How can an antibody grip a site where acidic side chains and exposed loop backbone lie beside a hydrophobic patch? Polar groups need new partners when they give up water, while nonpolar ones need a close fit. This is the problem posed by the molybdopterin synthase sulfur carrier subunit from a Hyphomonadaceae bacterium.

Target sequence: MAQFNVEIELYGAFRDFQQSGNIMLRLPIGANLAAIKAEFIAALKSHDPEFDSEALVEVSAFADDCTILGANYSLAGDAKLAILPPVNGG

Starting antibody Fv: VH: QVQLQQSGPGLVKPSQTLSLTCTVAGGSVSSSDDPWSWIRQPAGKGLEWIGRIRYGRPTNYNPSLKSRVTISVDTSKNQFSLRLSSVTAEDTAVYYCARDLRLDFGTPPDEEVWGKGTTVTVSS VL: AIRMTQSPSSLSASVGDRVTITCQASQDVFFVVNWYQQKPGKAPKLLIYVTDNLDTGVPSRFSGSGFGTDFTFTISSLQPEDIATYYCQQLYDGTITFGQGTKLEIK

Co-folded model of the target and the binder:
């Protein structure tokens, strides 16, 4: 099964968990948003043992350079994505 | 700086295929990071996104048009094209090509660029 | 498909007025909503991306806010050159939908 590199750029509060500003994941072809999210949480916990913000991940959006990822997303190659926490007041 | 030149016929008969082409200058259609879109606007009405292509990535289409639309790239001519099959009078509109904004969620990486539009009339 | 409903459909205001346009999505689109200005005979122009970020060269009188389903676009002090039709746009899940537009006129 083909495996791909998935870079997740960290924005807002997520930058507190990794000073490099990103998290690198390995995921198989066809991985959906739920699989990406689960692997991202696992990687954050590995990088920061004090990580306790799974609820923030649940309300945050994953996006590529053009759109928000949703239920129809399926990993088809190496990807550069971002996680975007909610923003208040602009 | 990217510039877009639209070409294609302004008059199409019902049931035929509408074919429009957008030529890119100052950029490359084969860059996998650049999104290229078609958008249309019937006279006096709002904007309707038709679809978006990024070279080497899955093409995204408006679900309401997906059965009739194909967007493709010709790297040798540095062009991307729209084919809309089985047209009716309801497909009469101004058609725009565009390079969409690439999102950089800290700073914008580049500007969005639109073609000037092509008025297409579907009439016997 | 996600519908974006703008309010109002048309608006008339005086120079210097605060103008507010709202956009409601038929489902949660988080915060990736853009705003466009279109002047007669011209292609649309991006003003605001990702809810509240001004595009390069856009005057600071323009602003945006929102999350989830409810989004707001504001002109803090209307100028004569702001006569246009304004559109919101969502980019959720690989599809793009525009609102139906708000035509803004000066009294």
């Amino acid at each position: 099964m083909a495996q791909f590199n998935v870079e997740i750029e960290l924005y807002g509060a997520f930058r507190d968990f990794q000073q490099s500003g990103n998290i690198m994941l390995r995921l198989p072809i066809g991985a959906n948003l739920a699989a990406i999210k689960a692997e991202f949480i696992a990687a954050l916990k590995s990088h920061d043992p004090e990580f306790d913000s799974e609820a923030l991940v649940e309300v945050s959006a994953f996006a590529d350079d053009c759109t928000i990822l949703g239920a129809n997303y399926s990993l088809a190659g190496d990807a550069k994505l971002a996680i975007l926490p909610p923003v208040n007041g602009g | 700086q990217v510039q877009l030149q639209q070409s294609g016929p302004g008059l199409v008969k019902p049931s035929q295929t509408l074919s429009l082409t957008c030529t890119v200058a100052g950029g490359s259609v084969s860059s996998s990071d650049d999104p290229w879109s078609w958008i249309r606007q019937p006279a006096g009405k709002g904007l309707e996104w038709i679809g978006r292509i990024r070279y080497g990535r899955p093409t995204n289409y408006n679900p309401s048009l997906k059965s009739r639309v194909t967007i493709s790239v010709d790297t040798s001519k540095n062009q991307f094209s729209l084919r809309l099959s089985s047209v009716t009078a309801e497909d009469t509109a101004v058609y725009y090509c565009a390079r969409d904004l690439r999102l950089d969620f800290g700073t914008p990486p580049d500007e969005e660029v639109w073609g000037k539009g092509t008025t297409v009339t579907v009439s016997s | 498909a996600i519908r974006m409903t703008q309010s109002p459909s048309s608006l008339s205001a005086s120079v210097g007025d605060r103008v507010t346009i709202t956009c409601q999505a038929s489902q949660d689109v988080f915060f990736v909503v853009n705003w466009y200005q279109q002047k007669p005979g011209k292609a649309p122009k991006l003003l605001i991306y990702v809810t509240d970020n001004l595009d390069t060269g856009v005057p600071s009188r323009f602003s945006g806010s929102g999350f989830g389903t409810d989004f707001t676009f504001t002109i803090s002090s209307l100028q004569p050159e702001d006569i246009a039709t304004y559109y919101c746009q969502q980019l959720y899940d690989g599809t793009i939908t525009f609102g139906q537009g708000t035509k803004l006129e000066i009294k």

Residues are numbered sequentially along each chain, not by an antibody scheme. All structures and binding effects here are computational predictions, with no experimental measurement behind them. Each step alters the incumbent, the best design so far, and is compared with it.

## Step 1: Light-chain 94

Q: The backbone of light-chain Gly94 hydrogen-bonds to target Thr67. What follows from changing glycine 94 to leucine?

A: The variant ranks lower and is set aside. It has no reliable modelled pose, so whether the added bulk or the lost flexibility matters in this setting is unclear.

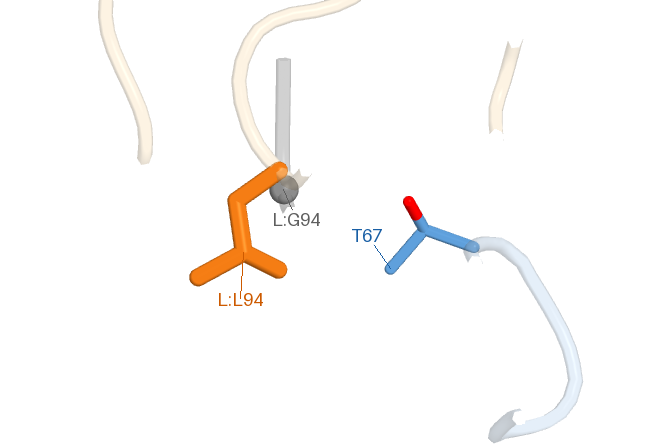
Light-chain glycine 94 to leucine, overlaid on the earlier pose, with the old residue gray, the new orange and target Thr67 blue. Each close-up shows one of several predicted models, with close polar atoms joined by dashes; some don't hold up in repeat predictions, and the text doesn't count them.

## Step 2: Heavy-chain 54 and 103

Q: Heavy-chain Arg54 forms salt bridges with target Asp64 and Asp65, heavy-chain Leu103 bonds backbone to backbone with Asp65, and both touch target Cys66. What about arginine 54 to valine with leucine 103 to glutamate?

A: The pair is predicted to impair binding, and the incumbent stays. No dependable pose emerges. Removing a positive charge and adding a negative one near two aspartates is plausibly unfavorable, though neither substitution is tested alone.

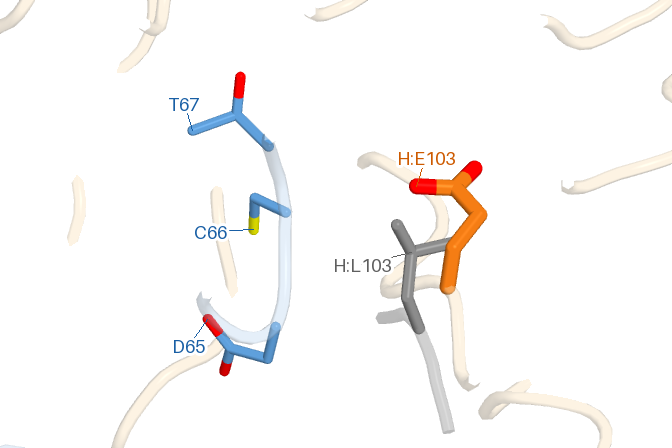
Heavy-chain leucine 103 to glutamate, overlaid on the earlier pose, with target Asp65, Cys66 and Thr67.

## Step 3: Heavy-chain 107

Q: Heavy-chain Thr107, in CDR-H3, makes no lasting contact with the target. Does changing threonine 107 to lysine matter?

A: The variant is expected to be a stronger binder and becomes the incumbent. Lysine finds no regular partner either, so contacts do not explain the gain. Long-range attraction to the acidic site is one possibility.

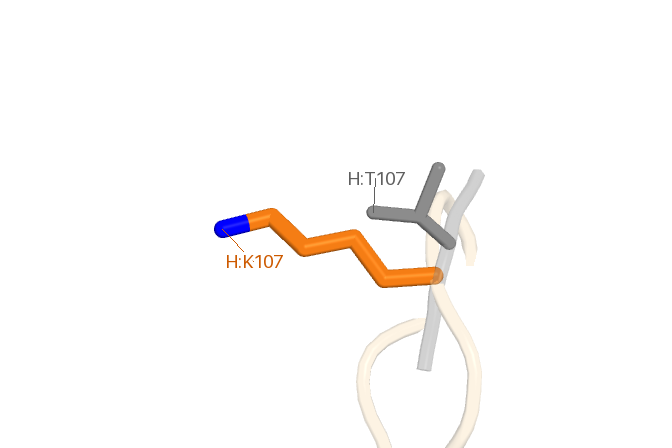
Heavy-chain threonine 107 to lysine, with no target residue near enough to draw.

## Step 4: Light-chain 95

Q: Light-chain Thr95, in CDR-L3, only grazes target Thr67. How does threonine 95 to serine fare?

A: This design is predicted to bind more weakly and is dropped. Its placement on the target is uncertain. Threonine's branched side chain may help shape the loop, since so faint a contact explains little.

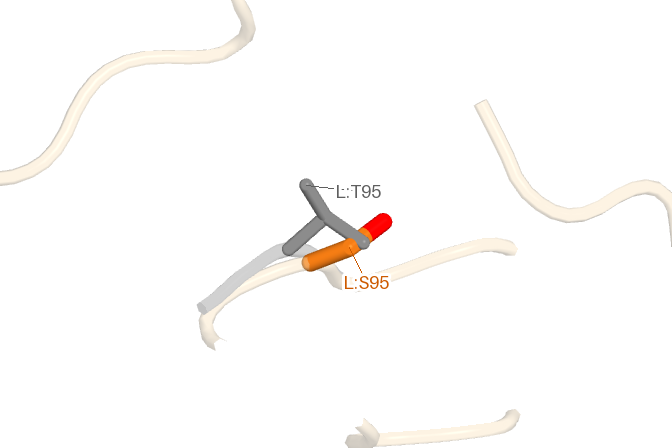
Light-chain threonine 95 to serine, with no target residue near enough to draw.

## Step 5: Heavy-chain 105

Q: Heavy-chain Phe105 rests against target Tyr11, Ala63, Ala82 and Leu84. What is the effect of phenylalanine 105 to leucine?

A: The variant ranks far lower, so phenylalanine stays. No convincing complex is modelled. Leucine is also hydrophobic, but probably lacks the reach and flat face needed to cover this patch.

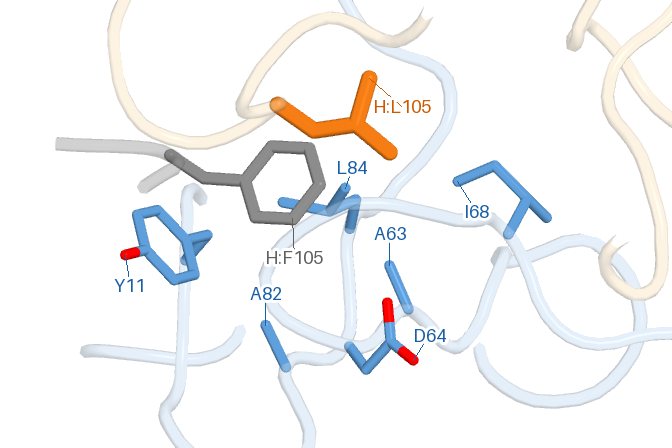
Heavy-chain phenylalanine 105 to leucine, with target Tyr11, Ala63, Ala82 and Leu84.

## Step 6: Light-chain 31

Q: In the incumbent, light-chain Phe31 of CDR-L1 lies against target Ala61, Leu84, Pro85 and Pro86. What does phenylalanine 31 to asparagine do?

A: It is predicted to impair binding severely and is discarded. The pose is unresolved, but a small polar amide is likely a poor replacement for a ring on this nonpolar surface.

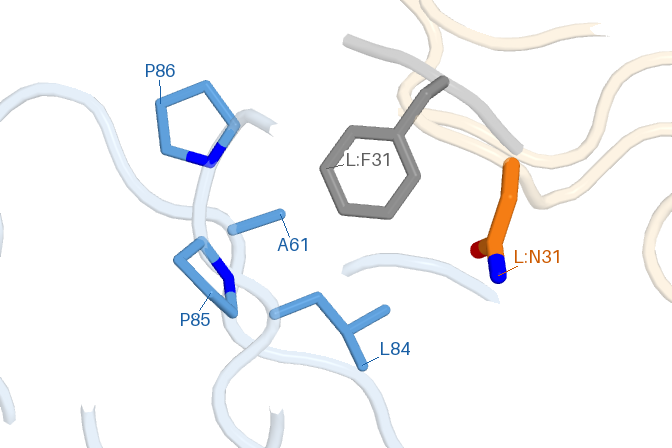
Light-chain phenylalanine 31 to asparagine, with target Ala61, Leu84, Pro85 and Pro86.

## Step 7: Heavy-chain 35 and 105, light-chain 30 and 93

Q: The heavy-chain substitutions are proline 35 to isoleucine and phenylalanine 105 to leucine, and the light-chain ones are phenylalanine 30 to methionine and aspartate 93 to valine. On the target, the old residues respectively touch Cys66, the Tyr11 patch, Val59 through Ala61, and the loop from Ile68 to Asn72. What results?

A: The design is expected to be a much weaker binder, and the incumbent stands. There is no trustworthy pose. Leucine at heavy-chain 105 is already costly alone, and the other effects cannot be separated.

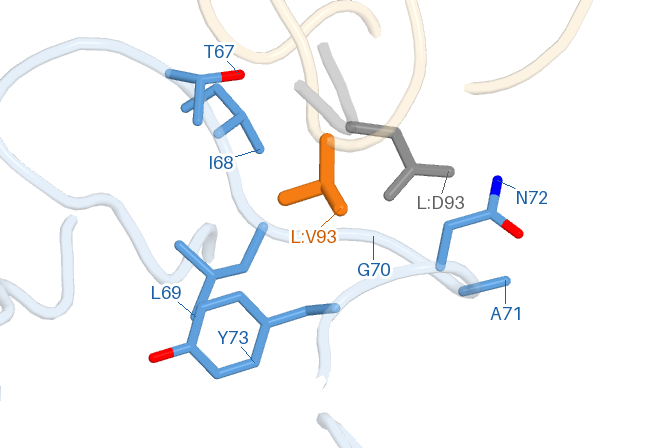
Light-chain aspartate 93 to valine, overlaid on the earlier pose, with target Thr67 through Tyr73.

## Step 8: Light-chain 93

Q: Light-chain Asp93 pairs its backbone with that of target Ile68. It also hydrogen-bonds to the target backbone at Gly70, Ala71 and Asn72, and to the Asn72 side chain. What about aspartate 93 to leucine?

A: The variant is predicted to bind far more weakly, so aspartate remains. Although no firm pose is available, the likely cause is that a hydrocarbon side chain cannot accept the loop's hydrogen bonds.

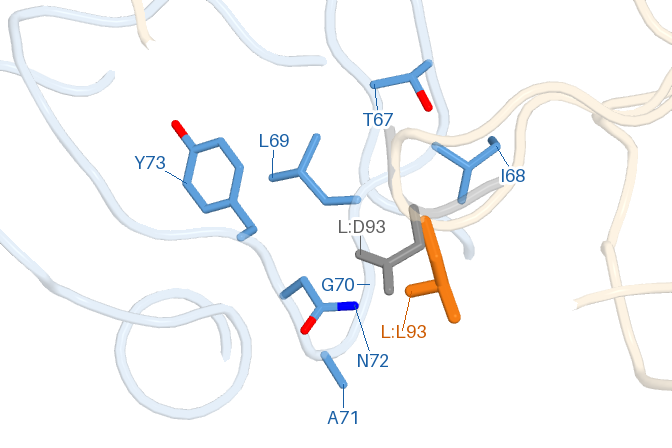
Light-chain aspartate 93 to leucine, overlaid on the earlier pose, with target Thr67 through Tyr73.

## Step 9: Heavy-chain 106

Q: Heavy-chain Gly106 just brushes target Tyr11. What comes of changing glycine 106 to aspartate?

A: The substitution is predicted to improve binding and is carried forward. Aspartate lies against Tyr11 and hydrogen-bonds to it. This probably outweighs some packing lost by light-chain Phe30 and Phe31.

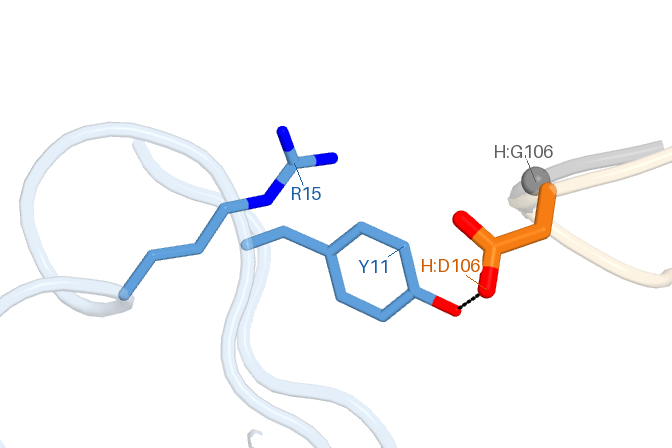
Heavy-chain glycine 106 to aspartate, with target Tyr11 and Arg15.

## Step 10: Light-chain 30

Q: Light-chain Phe30 now sits against target Ser60 and Ala61. How does phenylalanine 30 to asparagine compare?

A: It ranks lower, leaving the incumbent in place. Asparagine only skims target Val59 through Ala61. Neighboring light-chain Phe31 gains packing, but heavy-chain Asp106 loses its hydrogen bond to target Tyr11. In these surroundings, the amide seems to recover little of what the ring supplies.

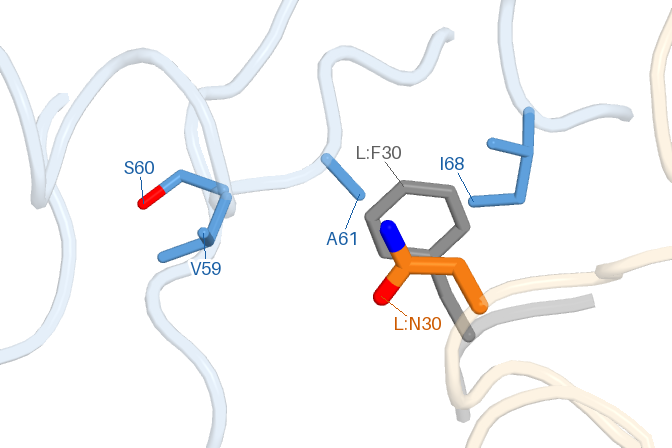
Light-chain phenylalanine 30 to asparagine, with target Val59, Ser60, Ala61 and Ile68.

## Step 11: A charge at light-chain 30

Q: Starting from the same contacts with target Ser60 and Ala61, what does light-chain phenylalanine 30 to glutamate do?

A: The result is expected to be a weaker binder and is not kept. Glutamate meets target Ile68 instead, while light-chain Leu91 and Asp93 lose backbone hydrogen bonds to target Thr67. Another negative charge may also be unwelcome at an acidic site.

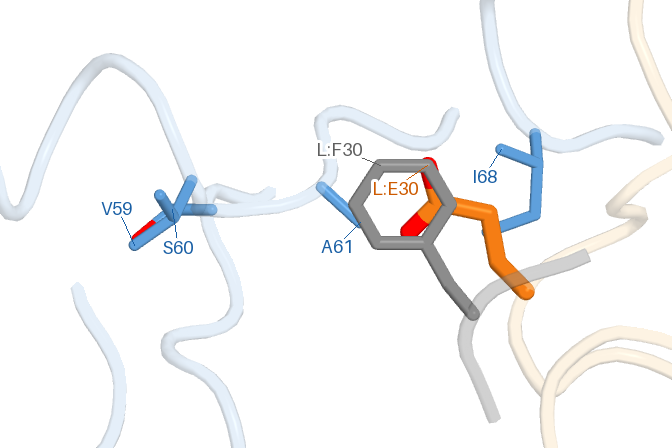
Light-chain phenylalanine 30 to glutamate, with target Val59, Ser60, Ala61 and Ile68.

## Step 12: Light-chain 30 and 31

Q: Light-chain Phe30 touches target Ser60 and Ala61, and light-chain Phe31 touches target Leu84. What about phenylalanine 30 to asparagine with phenylalanine 31 to methionine?

A: This design is predicted to bind far more tightly and becomes the incumbent. Asn30 nestles against target Ala61 and Leu84 and hydrogen-bonds to the backbone of Leu84 and Pro85, while Met31 has no persistent target contact. Since Asn30 alone ranks lower, replacing the adjacent ring probably gives its amide access to that backbone. Methionine is not tested alone.

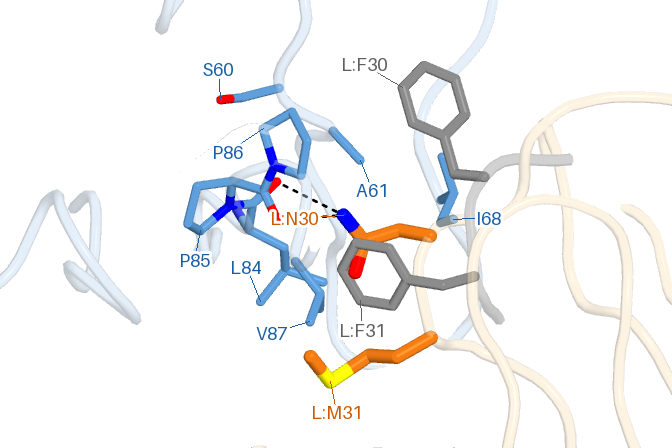
Light-chain phenylalanine 30 to asparagine and phenylalanine 31 to methionine, with target Ala61, Leu84, Pro85 and Pro86.

## Step 13: Light-chain 96

Q: Light-chain Ile96, in CDR-L3, has no consistent contact with the target. What follows from isoleucine 96 to valine?

A: The substitution is predicted to impair binding and is not adopted here. Valine also stays clear of the target. At target Thr67, light-chain Leu91 loses packing and light-chain Asp93 regains a backbone hydrogen bond, a trade that offers no clear explanation.

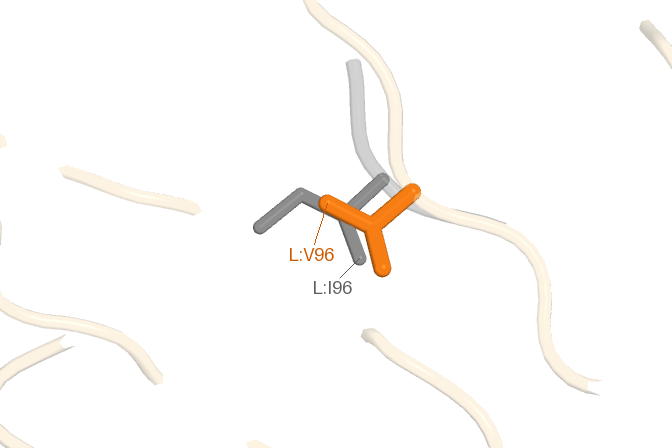
Light-chain isoleucine 96 to valine, with no target residue near enough to draw.

## Step 14: Heavy-chain 57 and 100, light-chain 94 and 96

Q: Heavy-chain arginine 57 to glutamine and aspartate 100 to proline accompany light-chain glycine 94 to leucine and isoleucine 96 to valine. Of the old residues, only Gly94 now has a steady contact, its backbone bond to target Thr67. How does the set fare?

A: It ranks higher, and all four are kept. Leu94 retains the backbone bond and adds packing against target Asn72. Gln57 grazes target Ala76 and Gly77, while Pro100 and Val96 make no lasting contact. Each light-chain substitution ranks lower when tried singly, so context apparently matters, and no one change can take the credit.

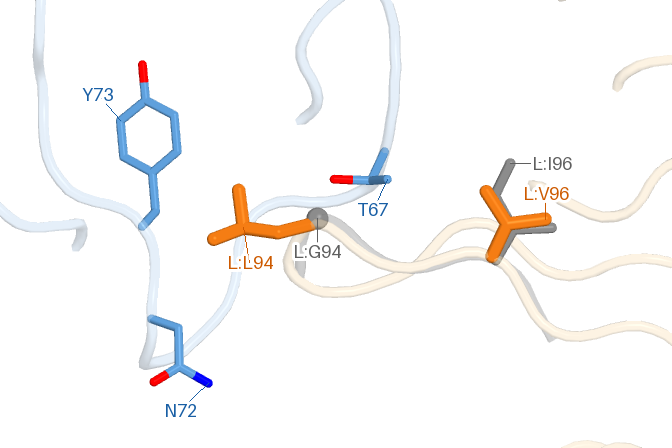
Light-chain glycine 94 to leucine and isoleucine 96 to valine, with target Thr67, Asn72 and Tyr73.

## Step 15: Light-chain 29, 32, 91 and 94

Q: The light-chain substitutions are valine 29 to tyrosine, valine 32 to leucine, leucine 91 to methionine and leucine 94 to serine. Both valines touch target Ile68, Leu91 engages target Thr67 and Ile68, and Leu94 engages target Thr67 and Asn72. What happens?

A: The variant is predicted to bind more weakly, and the incumbent holds. Leu32 and Met91 preserve the old contacts, but Tyr29 scarcely reaches Ile68 and Ser94 gives up Asn72. Light-chain Asn30 also loses its hold on target Leu84. Any of these losses could contribute.

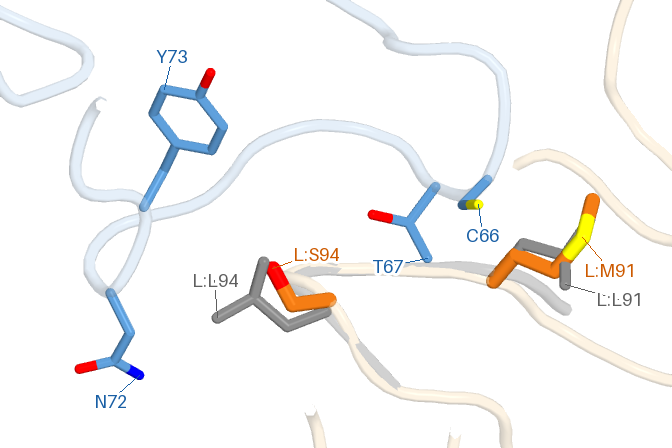
Light-chain leucine 91 to methionine and leucine 94 to serine, with target Cys66, Thr67, Asn72 and Tyr73.

## The resulting design

The best design comes from step 14 and ranks far higher than the start, with a confidently modelled interface. It carries heavy-chain Gln57, Pro100, Asp106 and Lys107, and light-chain Asn30, Met31, Leu94 and Val96.

Final sequence: VH: QVQLQQSGPGLVKPSQTLSLTCTVAGGSVSSSDDPWSWIRQPAGKGLEWIGRIRYGQPTNYNPSLKSRVTISVDTSKNQFSLRLSSVTAEDTAVYYCARPLRLDFDKPPDEEVWGKGTTVTVSS VL: AIRMTQSPSSLSASVGDRVTITCQASQDVNMVVNWYQQKPGKAPKLLIYVTDNLDTGVPSRFSGSGFGTDFTFTISSLQPEDIATYYCQQLYDLTVTFGQGTKLEIK

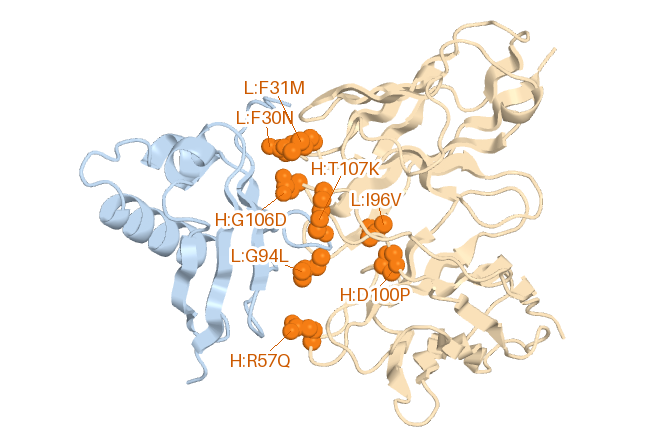
The whole final complex, with the target pale blue, the binder pale orange and side chains that differ from the start as orange spheres.

## What this target wants

Among heavy-chain positions, the predictions favor an aromatic ring at 105 over target Tyr11, Ala63, Ala82 and Leu84, with aspartate at 106 beside Tyr11. Target Asp65 is met by the positive charges of heavy-chain Arg54 and Arg102 and the backbone of heavy-chain Leu103.

Among light-chain positions, they favor aspartate at 93 to hydrogen-bond the target loop from Gly70 to Asn72, and nonpolar packing from 29, 32 and 92 around target Ile68. Asparagine at 30 is favored when paired with methionine at 31, and leucine at 94 only within its tested combination.

The predictions argue against leucine at heavy-chain 105, a hydrophobic side chain at light-chain 93, asparagine alone at light-chain 30 or 31, glutamate at light-chain 30, serine at light-chain 95, and a more negative surface facing target Asp64 and Asp65.